The target is acyl carrier protein from Streptococcus.

Target sequence: MKDIEKYIKKQIYEISSIKISDHDYNKNLQDMGLDSMQFISLIVSLEEKYNFEFEDDMLVFSKMSSVNSIVKNIIKMKDVSR

Starting antibody Fv, numbered sequentially along each chain: VH: QVQLQESGPGLVKPSETLSLTCTVSGFSIRNYTMHWVRQAPGKGLEWLGVIIHGGLTFYNTPFTSRLTISVDTSKNQFSLKLSSVTAADTAVYYCARLDTTEETHWGQGTLVTVSS VL: EIVLTQSPDFQSVTPKEKVTITCRASQSVYSFLHWYQQKPDQSPKLLIKHASTLVSGIPSRFSGSGSGTDFTLTINSLEAEDAATYYCQQSASSPLTFGQGTKLEIK

Structure prediction before any mutation:
């Protein structure tokens, strides 16, 4: 969980130069300056890191708008892939 | 010096497949989202789709059944195929890097005419 | 899909006058709204990124403002070389979309 969170924060910074702090965990990433192409690039890097694929309908901000929501979805996907 | 150059046939018959290649120099396409945009004569700009690292593609809704974007990273090229073309697909086709956190770069465009 | 509506569609303008072009989005695009200039037989050229950031090398007579749904491109003192078509473009949501364009001519 904390490893996943740390990696997401690192990737957001590398893709967008946005620095995520602990109080930003539930903040909307579009409000923080992440556009659609940067969001998709982030999700693809997570799929590669954790070796799974999100369903296509999950590749939108309405489904994963914050670091917290992305962490929860990665954990859910790891549970299903058992 | 960054360059993008579209290439392919300028004339395509109706019902056939339009095929274009973008040759890129000055940066590695594997590191960026790479886009296709077209412009029908006298009309506005229309986004067609994107290819992202890892080969993932997203297409504009009207084109999801007819459009294929692919990449050859060893040649630093990406390409467009649009099947079952009609006169409505006559346009100037641009390849582009649209990353606005850095610079945007566009090819010069290539006119493709769909005619018997 | 986010629809961008520009106004006006066409404007004929005297040199050295101020020009204002608007772009309205059908839903919030935050600040992910960009302005392009396109001259005849040329590819589009980025002028303004993220609503208000002037691109390096673009003359300072160009400026952009707005956020959310309402955006403005301003040319403070029009020059003859500014005769072109102008497009807004959003990157807040896939698919990326452009406004219909505003054609600017010199009187």
């Amino acid at each position: 969980m904390k490893d996943i969170e740390k990696y997401i924060k690192k990737q957001i910074y590398e893709i967008s130069s946005i620095k995520i702090s602990d109080h930003d965990y539930n903040k909307n990433l579009q409000d923080m300056g992440l556009d659609s192409m940067q969001f998709i690039s982030l999700i693809v890097s997570l799929e590669e890191k954790y070796n799974f694929e999100f369903e296509d309908d999950m590749l939108v901000f309405s489904k994963m708008s914050s670091v917290n929501s992305i962490v929860k979805n990665i954990i859910k996907m790891k549970d299903v892939s058992r | 010096q960054v360059q993008l150059q579209e290439s392919g046939p300028g004339l395509v018959k109706p019902s056939e497949t339009l095929s274009l290649t973008c040759t890129v120099s000055g940066f590695s396409i594997r590191n960026y989202t790479m886009h296709w945009v077209r412009q029908a004569p006298g009309k506005g700009l229309e986004w067609l789709g994107v290819i992202i690292h890892g080969g993932l593609t997203f297409y504009n809704t009207p084109f999801t059944s007819r459009l294929t974007i692919s990449v050859d990273t060893s040649k630093n090229q990406f390409s467009l195929k649009l099947s079952s073309v009609t006169a409505a697909d006559t346009a100037v086709y641009y390849c582009a890097r649209l990353d606005t956190t850095e610079e945007t770069h566009w090819g010069q465009g290539t006119l493709v005419t769909v005619s018997s | 899909e986010i629809v961008l509506t520009q106004s006006p569609d066409f404007q004929s303008v005297t040199p050295k006058e101020k020009v204002t072009i608007t772009c309205r989005a059908s839903q919030s695009v935050y600040s992910f709204l960009h302005w392009y200039q396109q001259k005849p037989d040329q590819s589009p050229k980025l002028l303004i990124k993220h609503a208000s950031t002037l691109v390096s090398g673009i003359p300072s007579r160009f400026s952009g403002s707005g956020s959310g749904t309402d955006f403005t491109l301003t040319i403070n003192s029009l020059e003859a070389e500014d005769a072109a078509t102008y497009y807004c473009q959003q990157s807040a949501s896939s698919p990326l979309t452009f406004g219909q364009g505003t054609k600017l001519e010199i009187k």

All structures and binding effects described here are model predictions, not experimental findings.

The first step, VL F32H, brings no predicted gain or loss in binding. VL Phe32 in CDR-L1 rests against target Gly33, Leu34 and Asp35. Histidine keeps these contacts and adds hydrogen bonds to the backbone of target Gln30 and Leu34, which suggests that a ring covering this loop matters more than extra polar bonds. The starting sequence remains the working design.

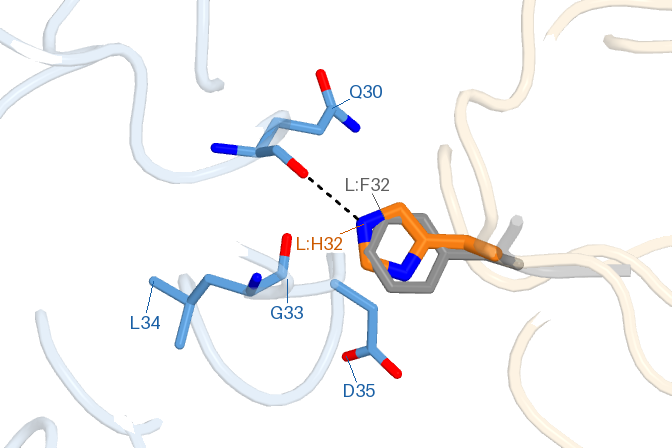
VL F32H beside target Gln30, Gly33, Leu34 and Asp35, with the old side chain gray, the new one orange and target residues blue. These views use one predicted model apiece and draw its polar contacts as dashes; the discussion ignores those that don't recur across predictions.

The computed outcome of VH T33P is a more stable complex. VH Thr33 in CDR-H1 only grazes target Ser41, whereas proline lightly touches both Met37 and Ser41, and VH His53 gains a hydrogen bond to target Ser45. The rigid, nonpolar ring may help seat the binder's loops against this helix. The substitution enters the working design.

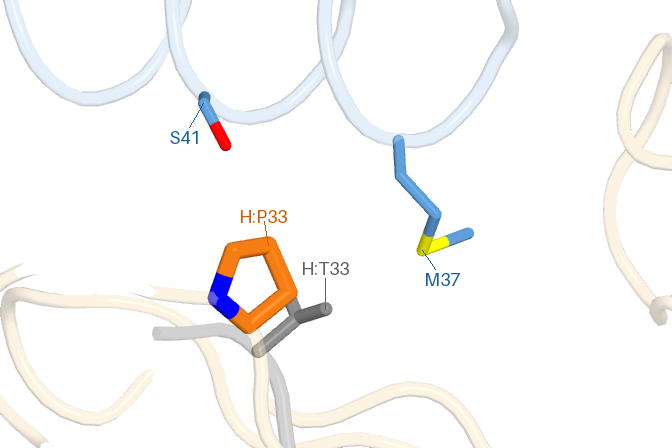
VH T33P beside target Met37 and Ser41.

For VH T101P + VL Y30K, the binding outlook is likely negative. Proline in CDR-H3 gives up the threonine's hydrogen bond to target Gln38 and finds no lasting partner, while VH His53 loses target Ser41 and Ser45. The lysine stays against target Gln30 and forms a salt bridge with Asp31, which apparently does not compensate. The two effects are not separated, and neither substitution is kept.

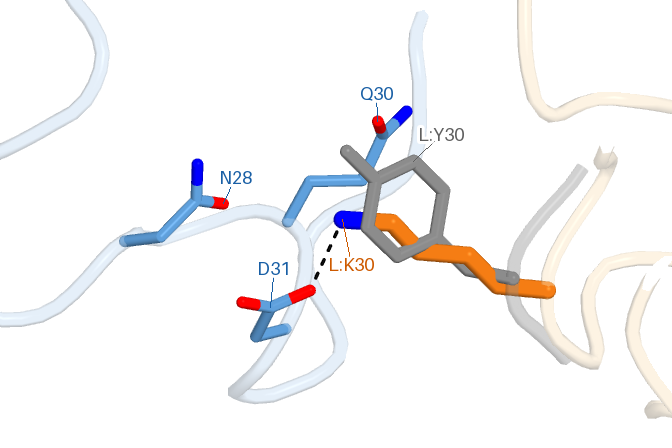
VL Y30K beside target Asn28, Gln30 and Asp31.

When the binder is modified through VH T101N + VL S91R, its predicted affinity falls. The asparagine leaves target Gln38 for hydrogen bonds to Ser17 and the Ile15 backbone. In CDR-L3, arginine replaces the serine's hydrogen bond to target Asp35 with a salt bridge. Elsewhere, VH His53 trades target Ser41 and Ser45 for Glu48, and VH Phe58 loses target Leu59, suggesting a shift in the overall fit. The pair is set aside.

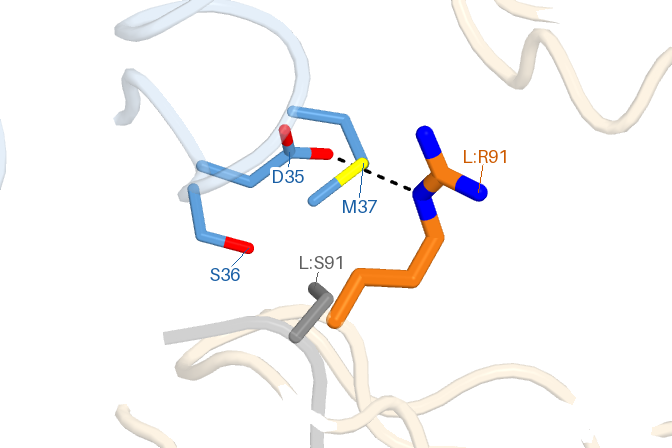
VL S91R beside target Asp35, Ser36 and Met37.

The variant with VL S91R alone is dropped, as it is predicted to bind worse. Arginine preserves the backbone-mediated bonds to target Ser36, pairs with Asp35 and reaches Met37, but VH Phe58 loses target Leu59 and VH Thr101 loses target Gln38. Despite its complementary charge, arginine is probably too long for a site that serine fits closely.

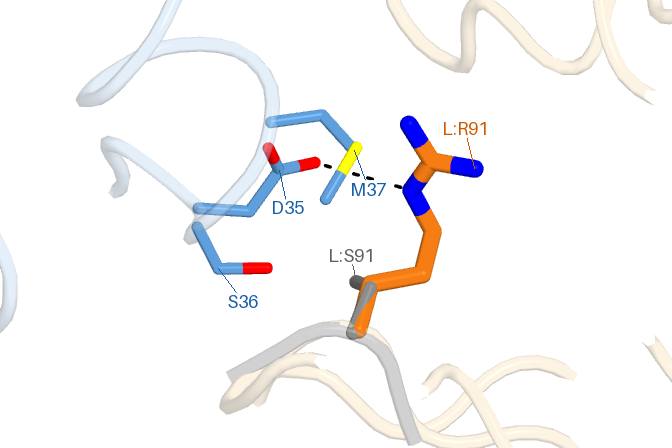
VL S91R as a single substitution, with target Asp35, Ser36 and Met37.

The modelled outcome of VH H35W is a strongly destabilized complex. VH His35 in CDR-H1 packs against target Met37, yet the larger tryptophan hardly contacts it. VH His53 also loses target Ser41 and Ser45, and VH Thr101 loses target Gln38. The indole may be too bulky to let the surfaces close around the methionine, and histidine is retained.

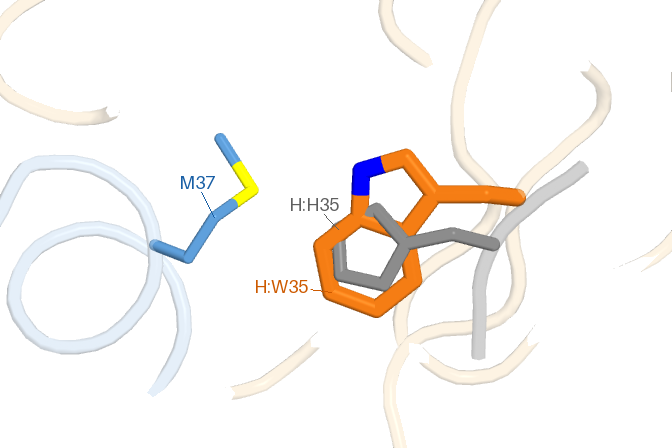
VH H35W beside target Met37.

For VH H53N + VL S91E, the predicted binding outlook is strongly negative. In the working design, VH His53 in CDR-H2 contacts target Ser41, Val44 and Ser45, and VL Ser91 bonds to target Asp35 and Ser36. The variant cannot be placed reliably on the target and is discarded. Repulsion between glutamate and target Asp35 is a plausible cause, although losing the histidine ring may also contribute.

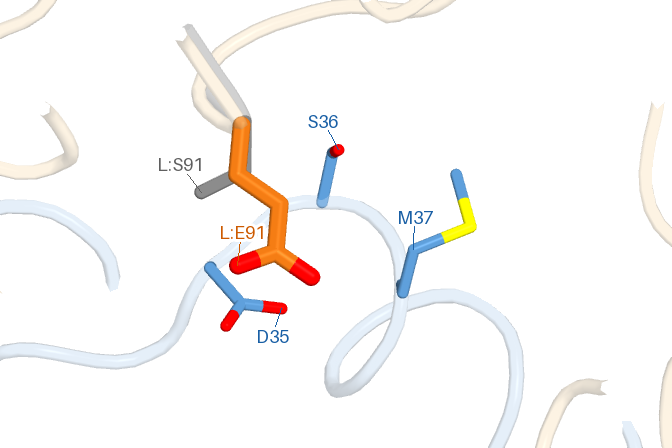
VL S91E beside target Asp35, Ser36 and Met37.

With the binder modified through VL Y30N + VL A92S, its expected affinity holds steady. Asparagine exchanges the tyrosine's packing against target Gln30 and Asp31 for a hydrogen bond to Asp31. Serine keeps the alanine's backbone bond to target Gln30 and adds one from its side chain. These bonds may do little more than replace bonds to water, and the working design is unchanged.

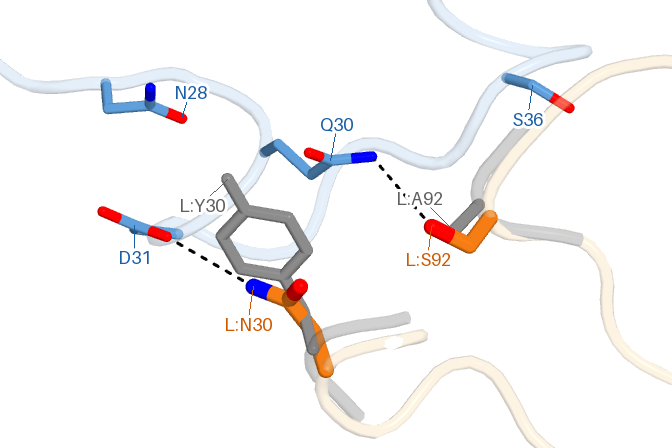
VL Y30N + VL A92S beside target Asn28, Gln30, Asp31 and Ser36.

The VL Y30S + VL F32S variant is rejected, with far weaker predicted binding. The two aromatic rings cover target Gln30, Asp31 and Gly33 through Asp35, and with both removed no dependable binding arrangement emerges. Serines are probably too small to cover this surface, though this step does not show which ring matters more.

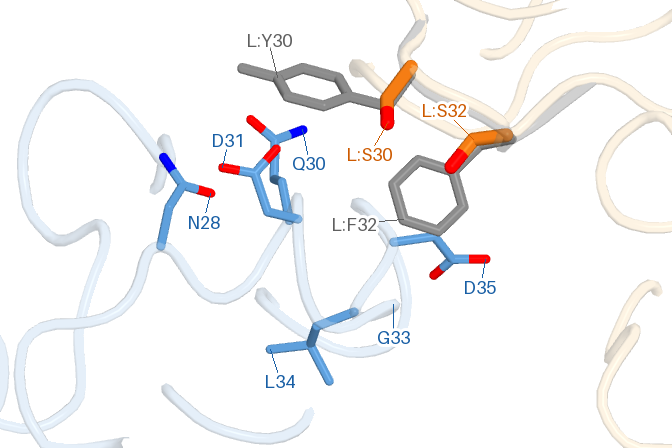
VL Y30S + VL F32S, laid onto the earlier design's pose, near target Gln30, Asp31, Gly33, Leu34 and Asp35.

The computed outcome of VL S91R + VL S94L is a less stable complex. VL Ser94 in CDR-L3 only brushes target Ser36 and Met37, whereas leucine packs against Met37 and Ile40, and VH Ile52 also reaches target Met37. Arginine again pairs with target Asp35, but VH His53 and VH Phe58 lose contacts. Since arginine is unfavorable alone, the leucine cannot be judged here. Neither is carried forward.

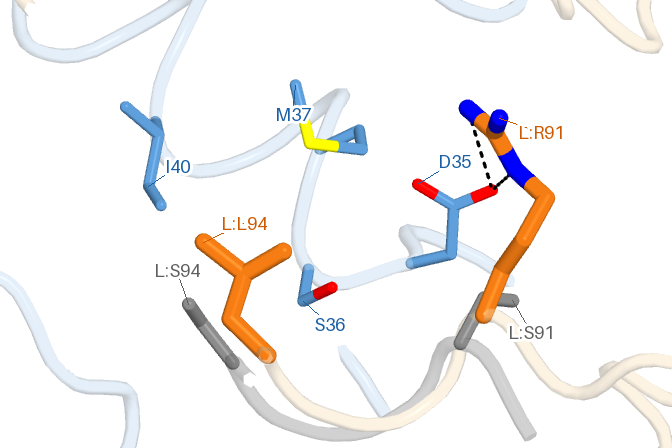
VL S91R + VL S94L beside target Asp35, Ser36, Met37 and Ile40.

For VH T101H, the binding outlook is likely neutral. Histidine gives up the hydrogen bond to target Gln38, lies along Ile15, Ser16 and Ser17, and bonds to Ser17. The exchange appears even, suggesting that the original bond is replaceable. Threonine stays in the working design.

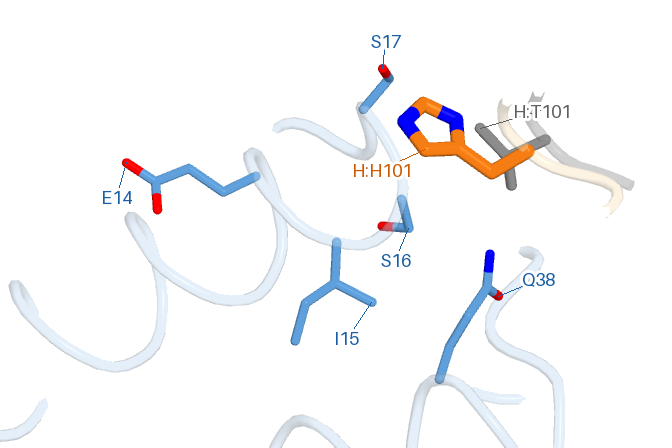
VH T101H beside target Glu14, Ile15, Ser16, Ser17 and Gln38.

When the binder is modified through VL Y30S alone, its predicted affinity is about the same. Serine makes no persistent contact where tyrosine lies against target Gln30 and Asp31, so that packing seems dispensable. The large loss with two serines therefore points to VL F32S, either alone or in combination. The substitution is not adopted.

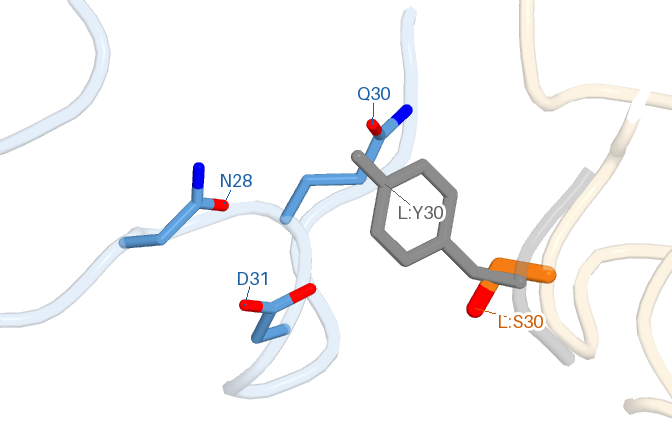
VL Y30S beside target Asn28, Gln30 and Asp31.

The VH T101K variant is predicted to bind better and becomes the working design. In place of the threonine's bond to target Gln38, lysine hydrogen-bonds to the backbone of Glu14 and packs against Ser16. Its length and positive charge may suit the carbonyl groups at the end of this target helix, although no salt bridge is seen.

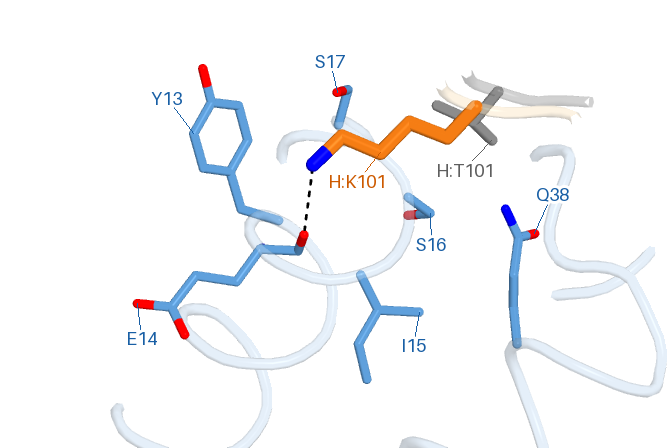
VH T101K beside target Tyr13 through Ser17 and Gln38.

The modelled outcome of VH P33E is severe destabilization of the complex. VH Pro33 now sits against target Met37, while the glutamate variant has no trustworthy bound structure. A carboxylate would probably be costly to bury beside methionine, and the loop also loses the constraint of proline. Proline is retained.

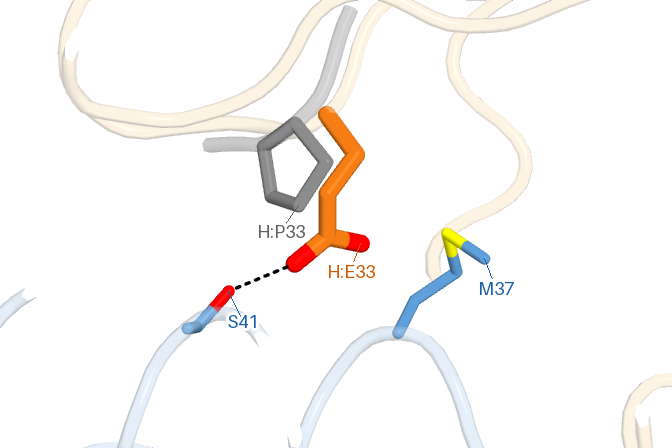
VH P33E beside target Met37 and Ser41.

For VH F58L + VL S94V, the binding outlook is likely positive. In CDR-H2, leucine keeps the phenylalanine's contact with target Ile40 but not with Leu59. Valine, like the serine before it, only skims target Ser36 and Met37, and it adds a light touch on Ile40. These contacts do not clearly explain the gain, though a better nonpolar fit is possible. Both substitutions join the working design, and neither can be credited alone.

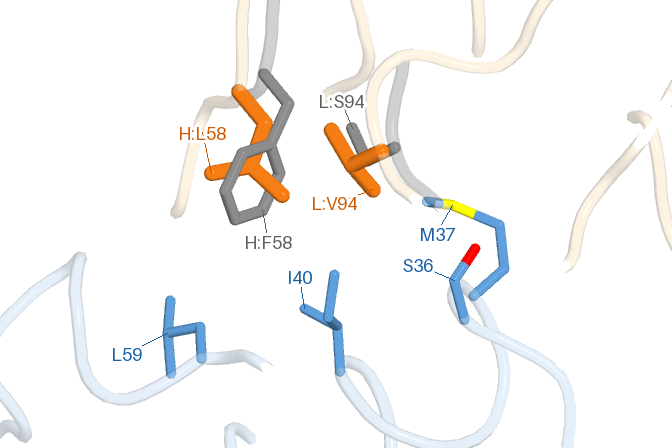
VH F58L + VL S94V beside target Ser36, Met37, Ile40 and Leu59.

With the binder modified through VH K101Q + VL F32K, its predicted affinity falls sharply. The pair removes the lysine that engages target Glu14 and Ser16 and the ring that covers target Gln30 and Gly33 through Asp35. The variant's placement is too uncertain to assign new contacts. A need for a ring at VL position 32 would fit the earlier steps, but the glutamine may share responsibility. Neither is kept.

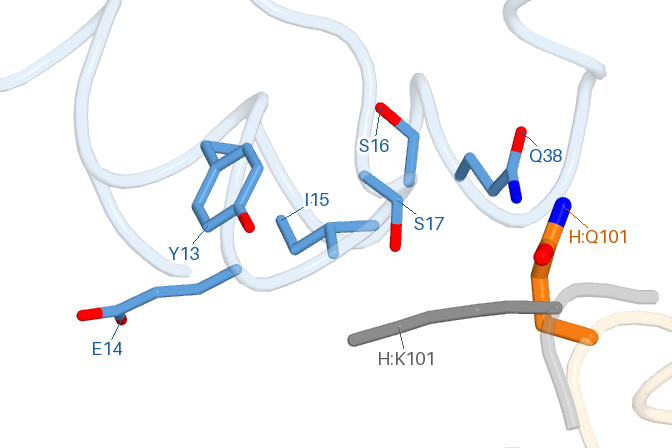
VH K101Q beside target Tyr13 through Ser17 and Gln38.

The best design overall carries VH T33P + VH F58L + VH T101K + VL S94V. It is predicted to bind far better than the start, and its interface is modelled with confidence.

Final sequence: VH: QVQLQESGPGLVKPSETLSLTCTVSGFSIRNYPMHWVRQAPGKGLEWLGVIIHGGLTLYNTPFTSRLTISVDTSKNQFSLKLSSVTAADTAVYYCARLDTKEETHWGQGTLVTVSS VL: EIVLTQSPDFQSVTPKEKVTITCRASQSVYSFLHWYQQKPDQSPKLLIKHASTLVSGIPSRFSGSGSGTDFTLTINSLEAEDAATYYCQQSASVPLTFGQGTKLEIK

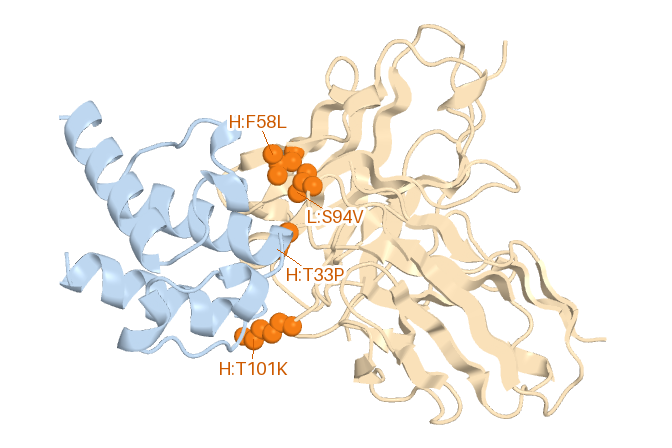
The whole final complex, with the target pale blue, the binder pale orange and side chains that differ from the start as orange spheres.

The predictions favor a close, largely nonpolar fit around the target helix bearing Met37, Ile40 and Val44. VH His35, VH Val50 and VL Leu96 surround target Met37, while VH Ile52, Leu56 and Leu58 together cover target Ile40, Val44 and Leu59. Proline is favored at VH position 33, as is the pairing of VH Leu58 with VL Val94. The adjoining target loop, Gly33 through Asp35, is best matched by a ring at VL position 32, either phenylalanine or histidine, and by the small VL Ser91, which bonds to target Asp35 and Ser36. Further hydrogen bonds link VH Lys101 to the backbone of target Glu14, VH His53 to target Glu48, and the VL Ala92 backbone to target Gln30. VL position 30 tolerates small polar residues.

The predictions disfavor tryptophan at VH position 35, glutamate at VH position 33 and arginine at VL position 91. On the less direct evidence of paired substitutions, they also disfavor an acid facing target Asp35 and removal of the ring at VL position 32. Throughout, an added salt bridge or hydrogen bond appears less valuable than a side chain whose size and shape suit its site.